Interviewer: The target is a bacterial DUF3006 domain-containing protein: MKKLPRIEVGYHAFARGAEEEFGAVRDVRPADKEIIVDVEDFGDVPVPLDAVEAVVEQKVIIDVSQLDEDVRQAIANAHRDEDYP

The starting antibody Fv is: VH: EVQLLESGGGVVQPGGSLRLSCAASGFVDYALGMNWVRQAPGRGLEWVSAIRGPLGKTYYADSVKGRFTISRDNSKNTLYLQMNSLRAEDTAVYYCAKDTEVRLPTFITQVMGYWGQGTLVTVSS VL: DIVMTQSPLSLPVTPGEPASISCRSSQSLVKLNGSSYLDWYLQKPGQSPQLLIYLASNRYSGVPDRFSGSGSGTDFTLKISRVEAEDVGVYYCMQSFGSTHTFGQGTRLEIK

A model of the two together, with the target as the first chain:
Amino acid sequence: MKKLPRIEVGYHAFARGAEEEFGAVRDVRPADKEIIVDVEDFGDVPVPLDAVEAVVEQKVIIDVSQLDEDVRQAIANAHRDEDYP
Amino acid sequence: EVQLLESGGGVVQPGGSLRLSCAASGFVDYALGMNWVRQAPGRGLEWVSAIRGPLGKTYYADSVKGRFTISRDNSKNTLYLQMNSLRAEDTAVYYCAKDTEVRLPTFITQVMGYWGQGTLVTVSS
Amino acid sequence: DIVMTQSPLSLPVTPGEPASISCRSSQSLVKLNGSSYLDWYLQKPGQSPQLLIYLASNRYSGVPDRFSGSGSGTDFTLKISRVEAEDVGVYYCMQSFGSTHTFGQGTRLEIK
């Protein structure tokens, strides 16, 4: 079992190895074992906590291979000029 | 079931101020949005403002930006609209509307599912 | 801002007959999830607005199945298969694509 630091609303979401975020944490739902990530130009996506690889410096690093194909494509197309908290 | 009740409407002179309130009863999920929507007499609906998410990010229509401030008090389950520098064209019934969550297979979104009964604001000389 | 244009603005109908209302947006309302962010509302005489349809084609809870929405991108339609007296009111489309929302002008449905 991977032990992660606490995830908070507003943390930026990154695919592993990416230099720019694809979204931000909109909600944390421990009872459902998920976080809700606002994915740029796609919408709010339930992301299982098991897909979170790391939490560092107010960022969540997500294993995008665990996400649906349409979500993965949206992440690949995300604009990175909006670097807000 | 969520119920919404607006108050604070009245008659005010141009340039004046009013504060509207919307009291919510029932379970209120603060991660979901709250909205103000207005309707001038004999006219259509105009979305005015929203406050959304647990951090309370705010959004405004261009027609009210800089003059109106949306806020909420979670301890009182109450939404507010502070209206300053009021103009004749701000005369309307003001509705409070609360978002509810709808879940699709790969994403979720919010829709204005709950509406109050409205409060009348009249701006006249 | 995204401009929403409805037609017709006035729609007299005979009870029991179908009705159709058009809504057009100045830009695409489709997000990468494939859905069009277009909602339909009804305001009955003397009442607050109520949600009918969300994401172009999904009926909201409690809405009769004689109401249906269709369309994608920029062109949308609300249909009532058999108009009933209780359906009288003003119908609004609204874009929910942006962080700010805009309504169409409304379509007044009346019994003739």

How does it sit?

Designer: CDR-H3 lies against the target's strands, including Asp44, and reaches Asp70 in a helix. CDR-H2 covers target Val9, while CDR-L1 meets target Asp41 and Phe42. Antibody residues carry H: or L:, numbered sequentially along each chain; unprefixed residues are the target's. All structures and binding effects come from computer modelling, not measurement.

Interviewer: Take H:p.Pro54Glu + H:p.Arg103Asn. The proline rests on Val9; the arginine salt-bridges Glu34, near Arg29.

Designer: This candidate is predicted to bind much worse, with no reliable placement. Putting charge beside hydrophobic Val9 could hurt, as could removing the salt bridge.

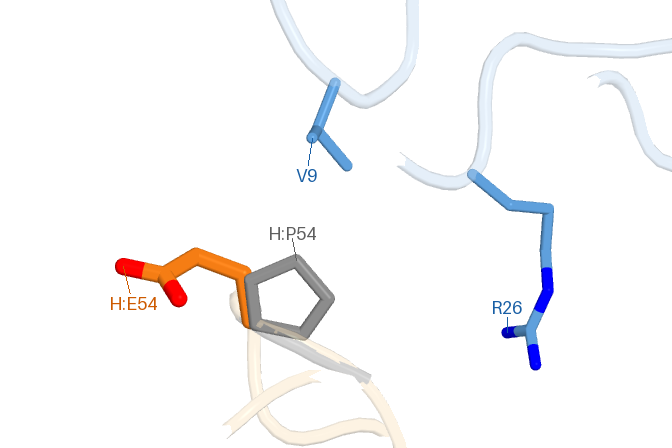
H:p.Pro54Glu overlaid on the earlier pose near Val9 and Arg26, with old side chain gray, new orange and target blue. Only one of the repeated predictions is pictured each time, with dashes for its possible hydrogen bonds; only those that persist from model to model count as bonds in the text.

Interviewer: What about H:p.Arg103His + H:p.Phe107Arg? That phenylalanine grazes Phe42, Asp44 and Pro46.

Designer: They are expected to reduce affinity sharply. The histidine no longer bridges to Glu34, the new arginine finds no stable partner, and the antibody shifts, losing hydrogen bonds to Asp44 and Asp70. Histidine may be too short and weakly charged.

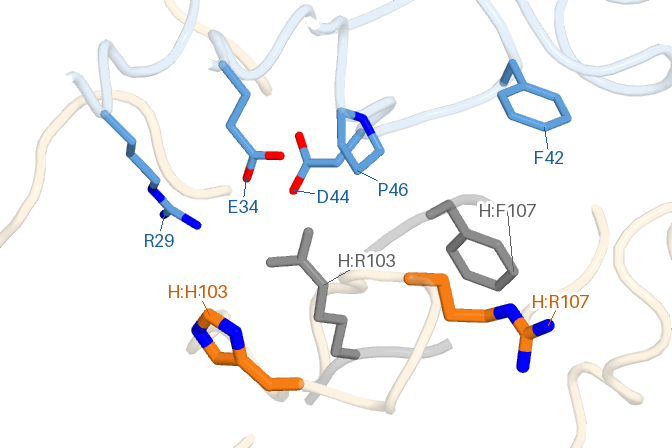
H:p.Arg103His + H:p.Phe107Arg with Arg29, Glu34, Phe42, Asp44 and Pro46.

Interviewer: And H:p.Phe107Tyr + H:p.Gln110Pro, where the glutamine brushes Arg26?

Designer: The prediction is worse binding. Tyrosine settles against Phe42, but proline makes no lasting contact and may constrain CDR-H3 unfavorably.

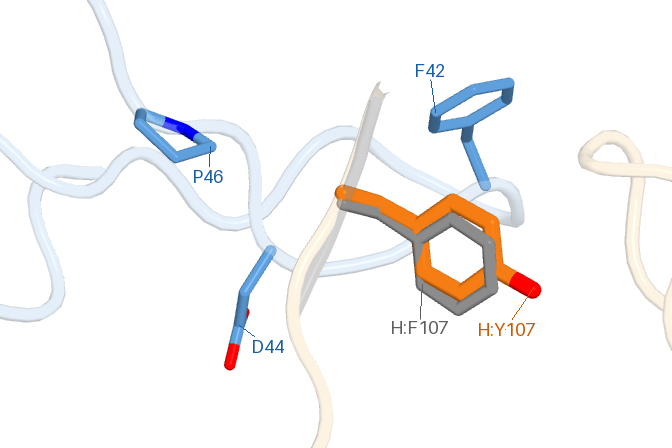
H:p.Phe107Tyr beside Phe42, Asp44 and Pro46.

Interviewer: In H:p.Pro54Ala + L:p.Asn33Asp, the asparagine starts against Phe42, hydrogen-bonded to its backbone.

Designer: That is predicted to be very harmful, and the pose becomes uncertain. Aspartate lacks the amide's hydrogen-bond donor and brings negative charge to an acidic region, though losing proline may also matter.

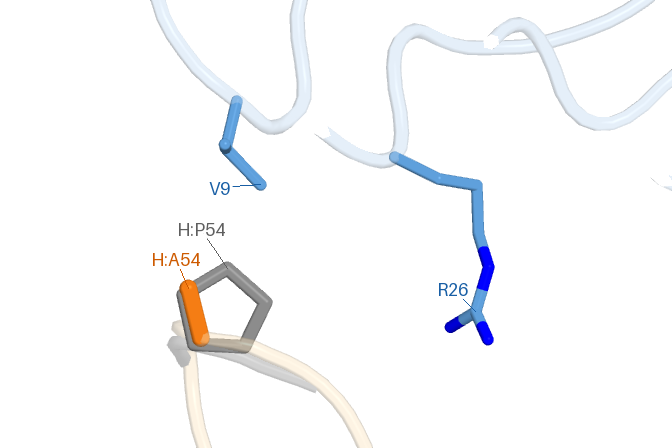
H:p.Pro54Ala overlaid on the earlier pose, with Val9 and Arg26.

Interviewer: Consider H:p.Ile108Phe + L:p.Asn33Lys. The isoleucine nestles against Ile36, Asp44 and Pro46, bonding backbone to backbone with Asp44.

Designer: Expected affinity falls steeply. Phenylalanine keeps those neighbors but loses the hydrogen bond, and lysine disengages. The shifted pose also loses bonds to Asp41 and Asp70. Either larger side chain might force that movement.

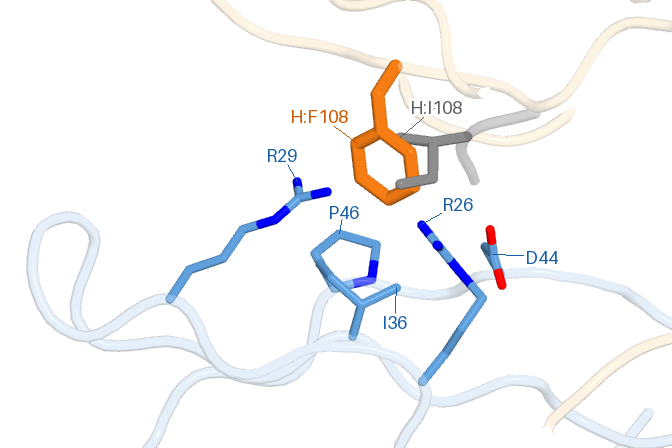
H:p.Ile108Phe among Ile36, Asp44 and Pro46.

Interviewer: What of H:p.Ile108Phe + L:p.Asn33Asp, at those same contacts?

Designer: It is predicted to bind far worse, without a dependable pose. With both charges faring poorly at L:33, the neutral amide may be what fits.

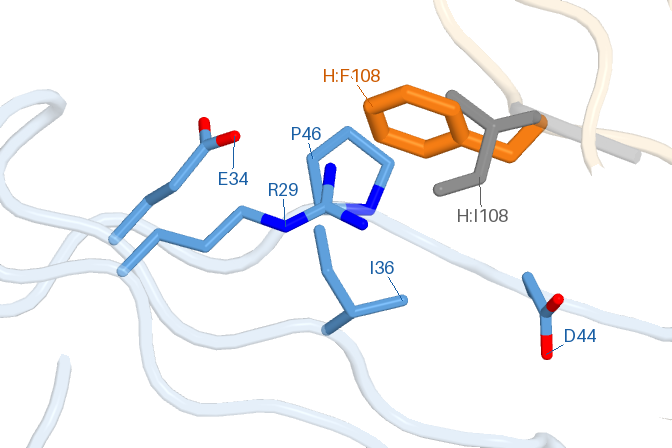
H:p.Ile108Phe with Arg29, Glu34, Ile36, Asp44 and Pro46.

Interviewer: How about H:p.Ala31Asn + H:p.Leu104Met? The CDR-H1 alanine skims Asp27; the CDR-H3 leucine has no regular partner.

Designer: The pair is expected to enhance affinity and becomes the incumbent, carrying both mutations forward. Asparagine still only skims Asp27 and methionine stays unengaged, so contacts don't explain the gain.

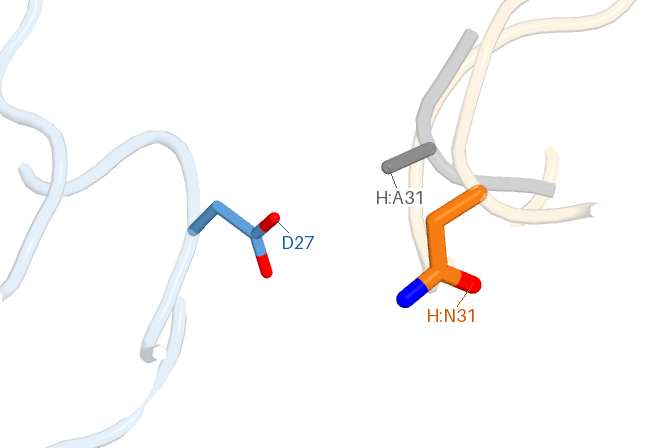
H:p.Ala31Asn near Asp27.

Interviewer: H:p.Leu55Met + L:p.Asn33Leu changes a Val9 contact and the Phe42 hydrogen bond.

Designer: A large drop in affinity is predicted, with no trustworthy pose. Leucine resembles asparagine in size but its side chain cannot hydrogen-bond, a plausible cause, although methionine's share is unknown.

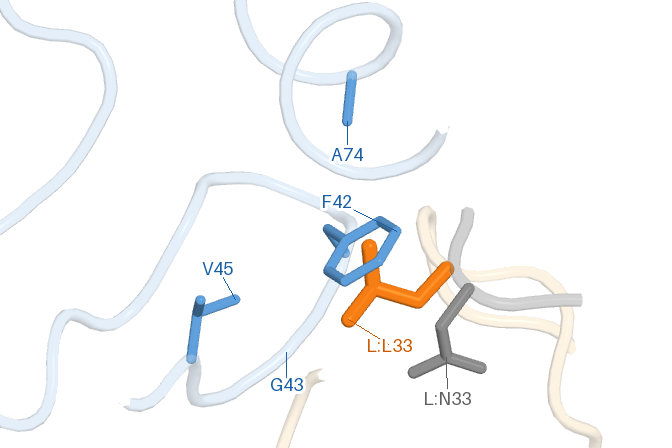
L:p.Asn33Leu overlaid on the earlier pose, with Phe42, Gly43, Val45 and Ala74.

Interviewer: Take H:p.Leu55Gly + H:p.Thr58Ile in CDR-H2. The leucine lies on Val9; the threonine has no consistent contact.

Designer: Together they are predicted to be very harmful. Neither new residue engages, and added contacts, H:Glu101 with Arg26 and H:Phe107 with Phe42, don't compensate. Lost packing or an altered loop could be responsible.

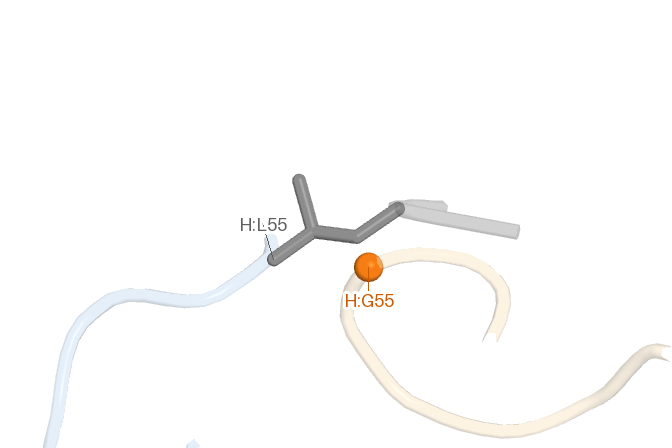
H:p.Leu55Gly with the old binder overlaid on the new pose and no target residue close enough to draw.

Interviewer: And H:p.Tyr30Asn + L:p.Ser99Asp, in CDR-H1 and CDR-L3, where neither residue holds the target?

Designer: This candidate is predicted to bind better and takes over as incumbent, with both mutations retained. Neither replacement holds the target either, so any benefit is presumably indirect.

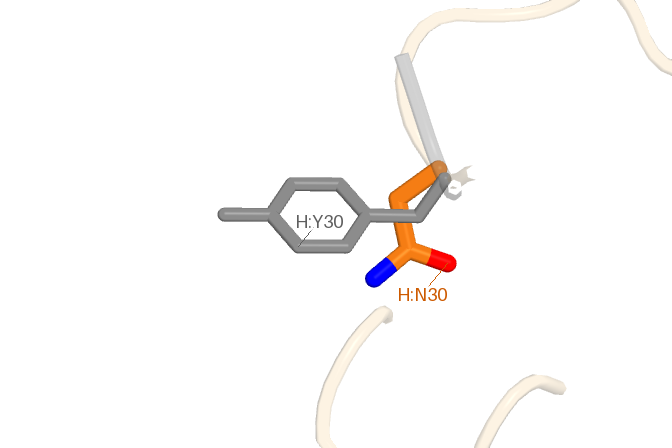
H:p.Tyr30Asn, with no target residue near enough to show.

Interviewer: H:p.Leu55Gly + H:p.Val102Ile pairs the Val9 contact with an unengaged CDR-H3 position.

Designer: That is predicted to be harmless, though the incumbent stays. Neither replacement makes stable contact, suggesting that the leucine's packing is dispensable here.

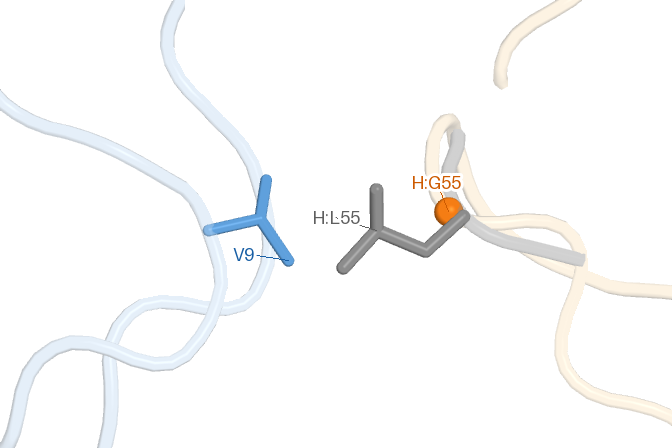
H:p.Leu55Gly beside Val9.

Interviewer: What does H:p.Leu55Gly + H:p.Thr58Ile do on this incumbent, where again only the leucine touches the target?

Designer: It is expected to reduce affinity greatly. Both replacements are unengaged, H:Asp29 approaches like-charged Asp27, and CDR-H3 loses packing on Ile36 and Asp70. A CDR-H2 disturbance seems to spread across the interface.

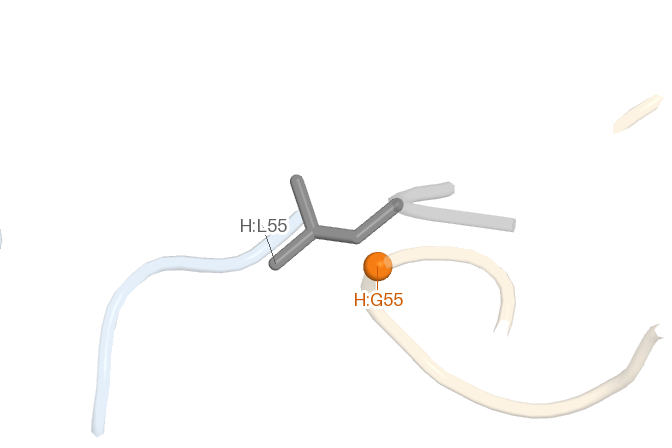
H:p.Leu55Gly with the earlier binder placed on the new pose and no target residue within drawing range.

Interviewer: Consider H:p.Phe107His + L:p.Leu32Lys. Besides the phenylalanine's light contacts, the leucine lies against Asp41, Phe42 and Ala74, with a backbone bond to Asp41.

Designer: Predicted binding is much worse. Histidine keeps the light contacts and lysine the backbone bond, but Ala74 packing disappears, and H:Thr106 leaves Asp70 for Phe42. This hydrophobic patch may suit neither polar replacement.

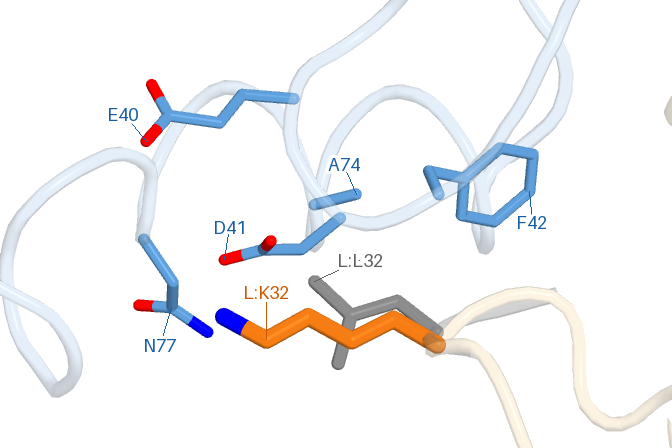
L:p.Leu32Lys with Glu40, Asp41, Phe42, Ala74 and Asn77.

Interviewer: How does H:p.Leu55Gly + H:p.Thr109Val fare? The leucine meets Val9; this CDR-H3 threonine has no regular partner.

Designer: Expected affinity is essentially unchanged, so the incumbent remains. Neither replacement engages, again suggesting that the Val9 contact can be spared.

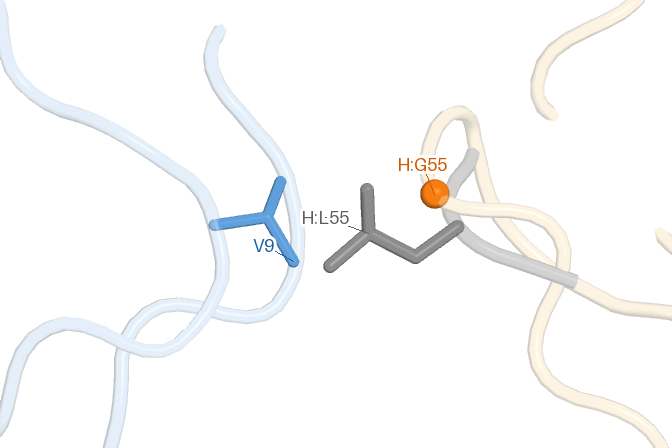
H:p.Leu55Gly near Val9.

Interviewer: And H:p.Thr58Ile + H:p.Val102Ile, both at positions without stable contact?

Designer: They are predicted to be neutral and are not kept. Both remain unengaged. Since H:Gly55 and H:Ile58 are each tolerated with other partners, their combination probably causes the earlier losses, perhaps by reshaping CDR-H2.

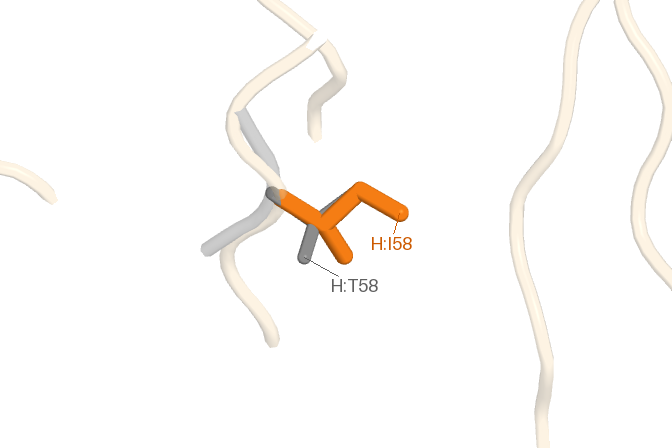
H:p.Thr58Ile, with no target residue close enough to appear.

Interviewer: In H:p.Thr106Ile + L:p.Lys31Asn, the threonine rests on Asp68 and Asp70, hydrogen-bonding the latter; the lysine lies on Phe42.

Designer: The pair is predicted to bind far worse. Isoleucine keeps the packing and adds Phe42, but has no hydroxyl for Asp70. Asparagine merely grazes Asp41 and Phe42, and H:Leu55 leaves Val9. A hydrocarbon against two carboxylates probably contributes, as may shortening the lysine.

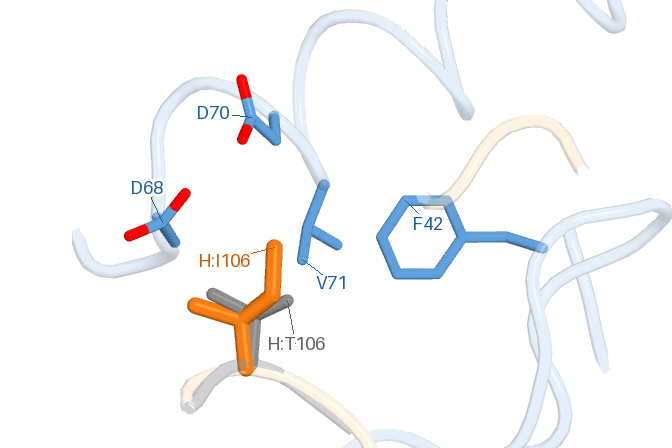
H:p.Thr106Ile with Phe42, Asp68, Asp70 and Val71.

Interviewer: What about H:p.Pro105Ile + H:p.Thr106Arg, changing that threonine and a proline that brushes Asp68?

Designer: They are expected to reduce affinity substantially. Arginine salt-bridges both aspartates while isoleucine disengages. Charge matching is apparently not enough: the loop may need proline's rigidity or threonine's compact hydrogen bond.

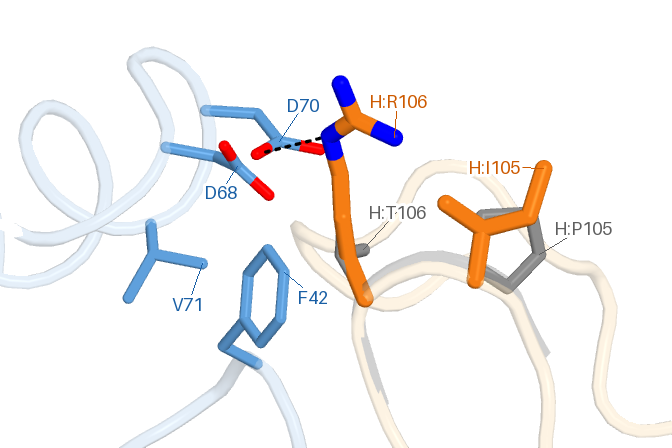
H:p.Pro105Ile + H:p.Thr106Arg with Phe42, Asp68, Asp70 and Val71.

Interviewer: Which design comes out best?

Designer: The incumbent, H:p.Tyr30Asn + H:p.Ala31Asn + H:p.Leu104Met + L:p.Ser99Asp, is predicted to bind better than the start, with a confidently modelled interface: VH: EVQLLESGGGVVQPGGSLRLSCAASGFVDNNLGMNWVRQAPGRGLEWVSAIRGPLGKTYYADSVKGRFTISRDNSKNTLYLQMNSLRAEDTAVYYCAKDTEVRMPTFITQVMGYWGQGTLVTVSS VL: DIVMTQSPLSLPVTPGEPASISCRSSQSLVKLNGSSYLDWYLQKPGQSPQLLIYLASNRYSGVPDRFSGSGSGTDFTLKISRVEAEDVGVYYCMQSFGDTHTFGQGTRLEIK

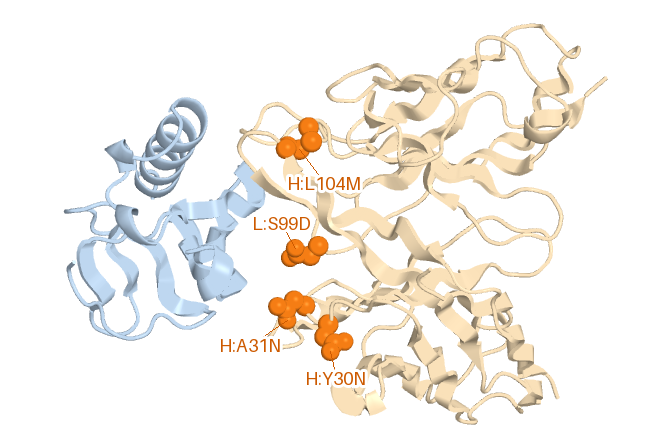
The final complex, with target pale blue, binder pale orange and mutated side chains as orange spheres.

Interviewer: So what does this target want?

Designer: The predictions favor preserving the core and varying its periphery, although paired mutations leave individual roles inferred. In CDR-H3, that means acidic H:Glu101 for Arg29, basic H:Arg103 for Glu34, a small hydroxyl at H:Thr106 for Asp70, and aliphatic H:Ile108 against Ile36 and Pro46, its backbone bonded to Asp44. Around Phe42, they favor long L:Lys31, hydrophobic L:Leu32 and the neutral amide of L:Asn33. At Val9, H:Pro54 is best retained, while H:Leu55 can be spared.

They disfavor charge or a plain hydrocarbon at L:33, larger side chains at H:106 or H:108, replacing H:Phe107 with polar residues, and combining H:Gly55 with H:Ile58. New salt bridges or extra packing do not guarantee better predicted binding, especially when existing hydrogen bonds are lost.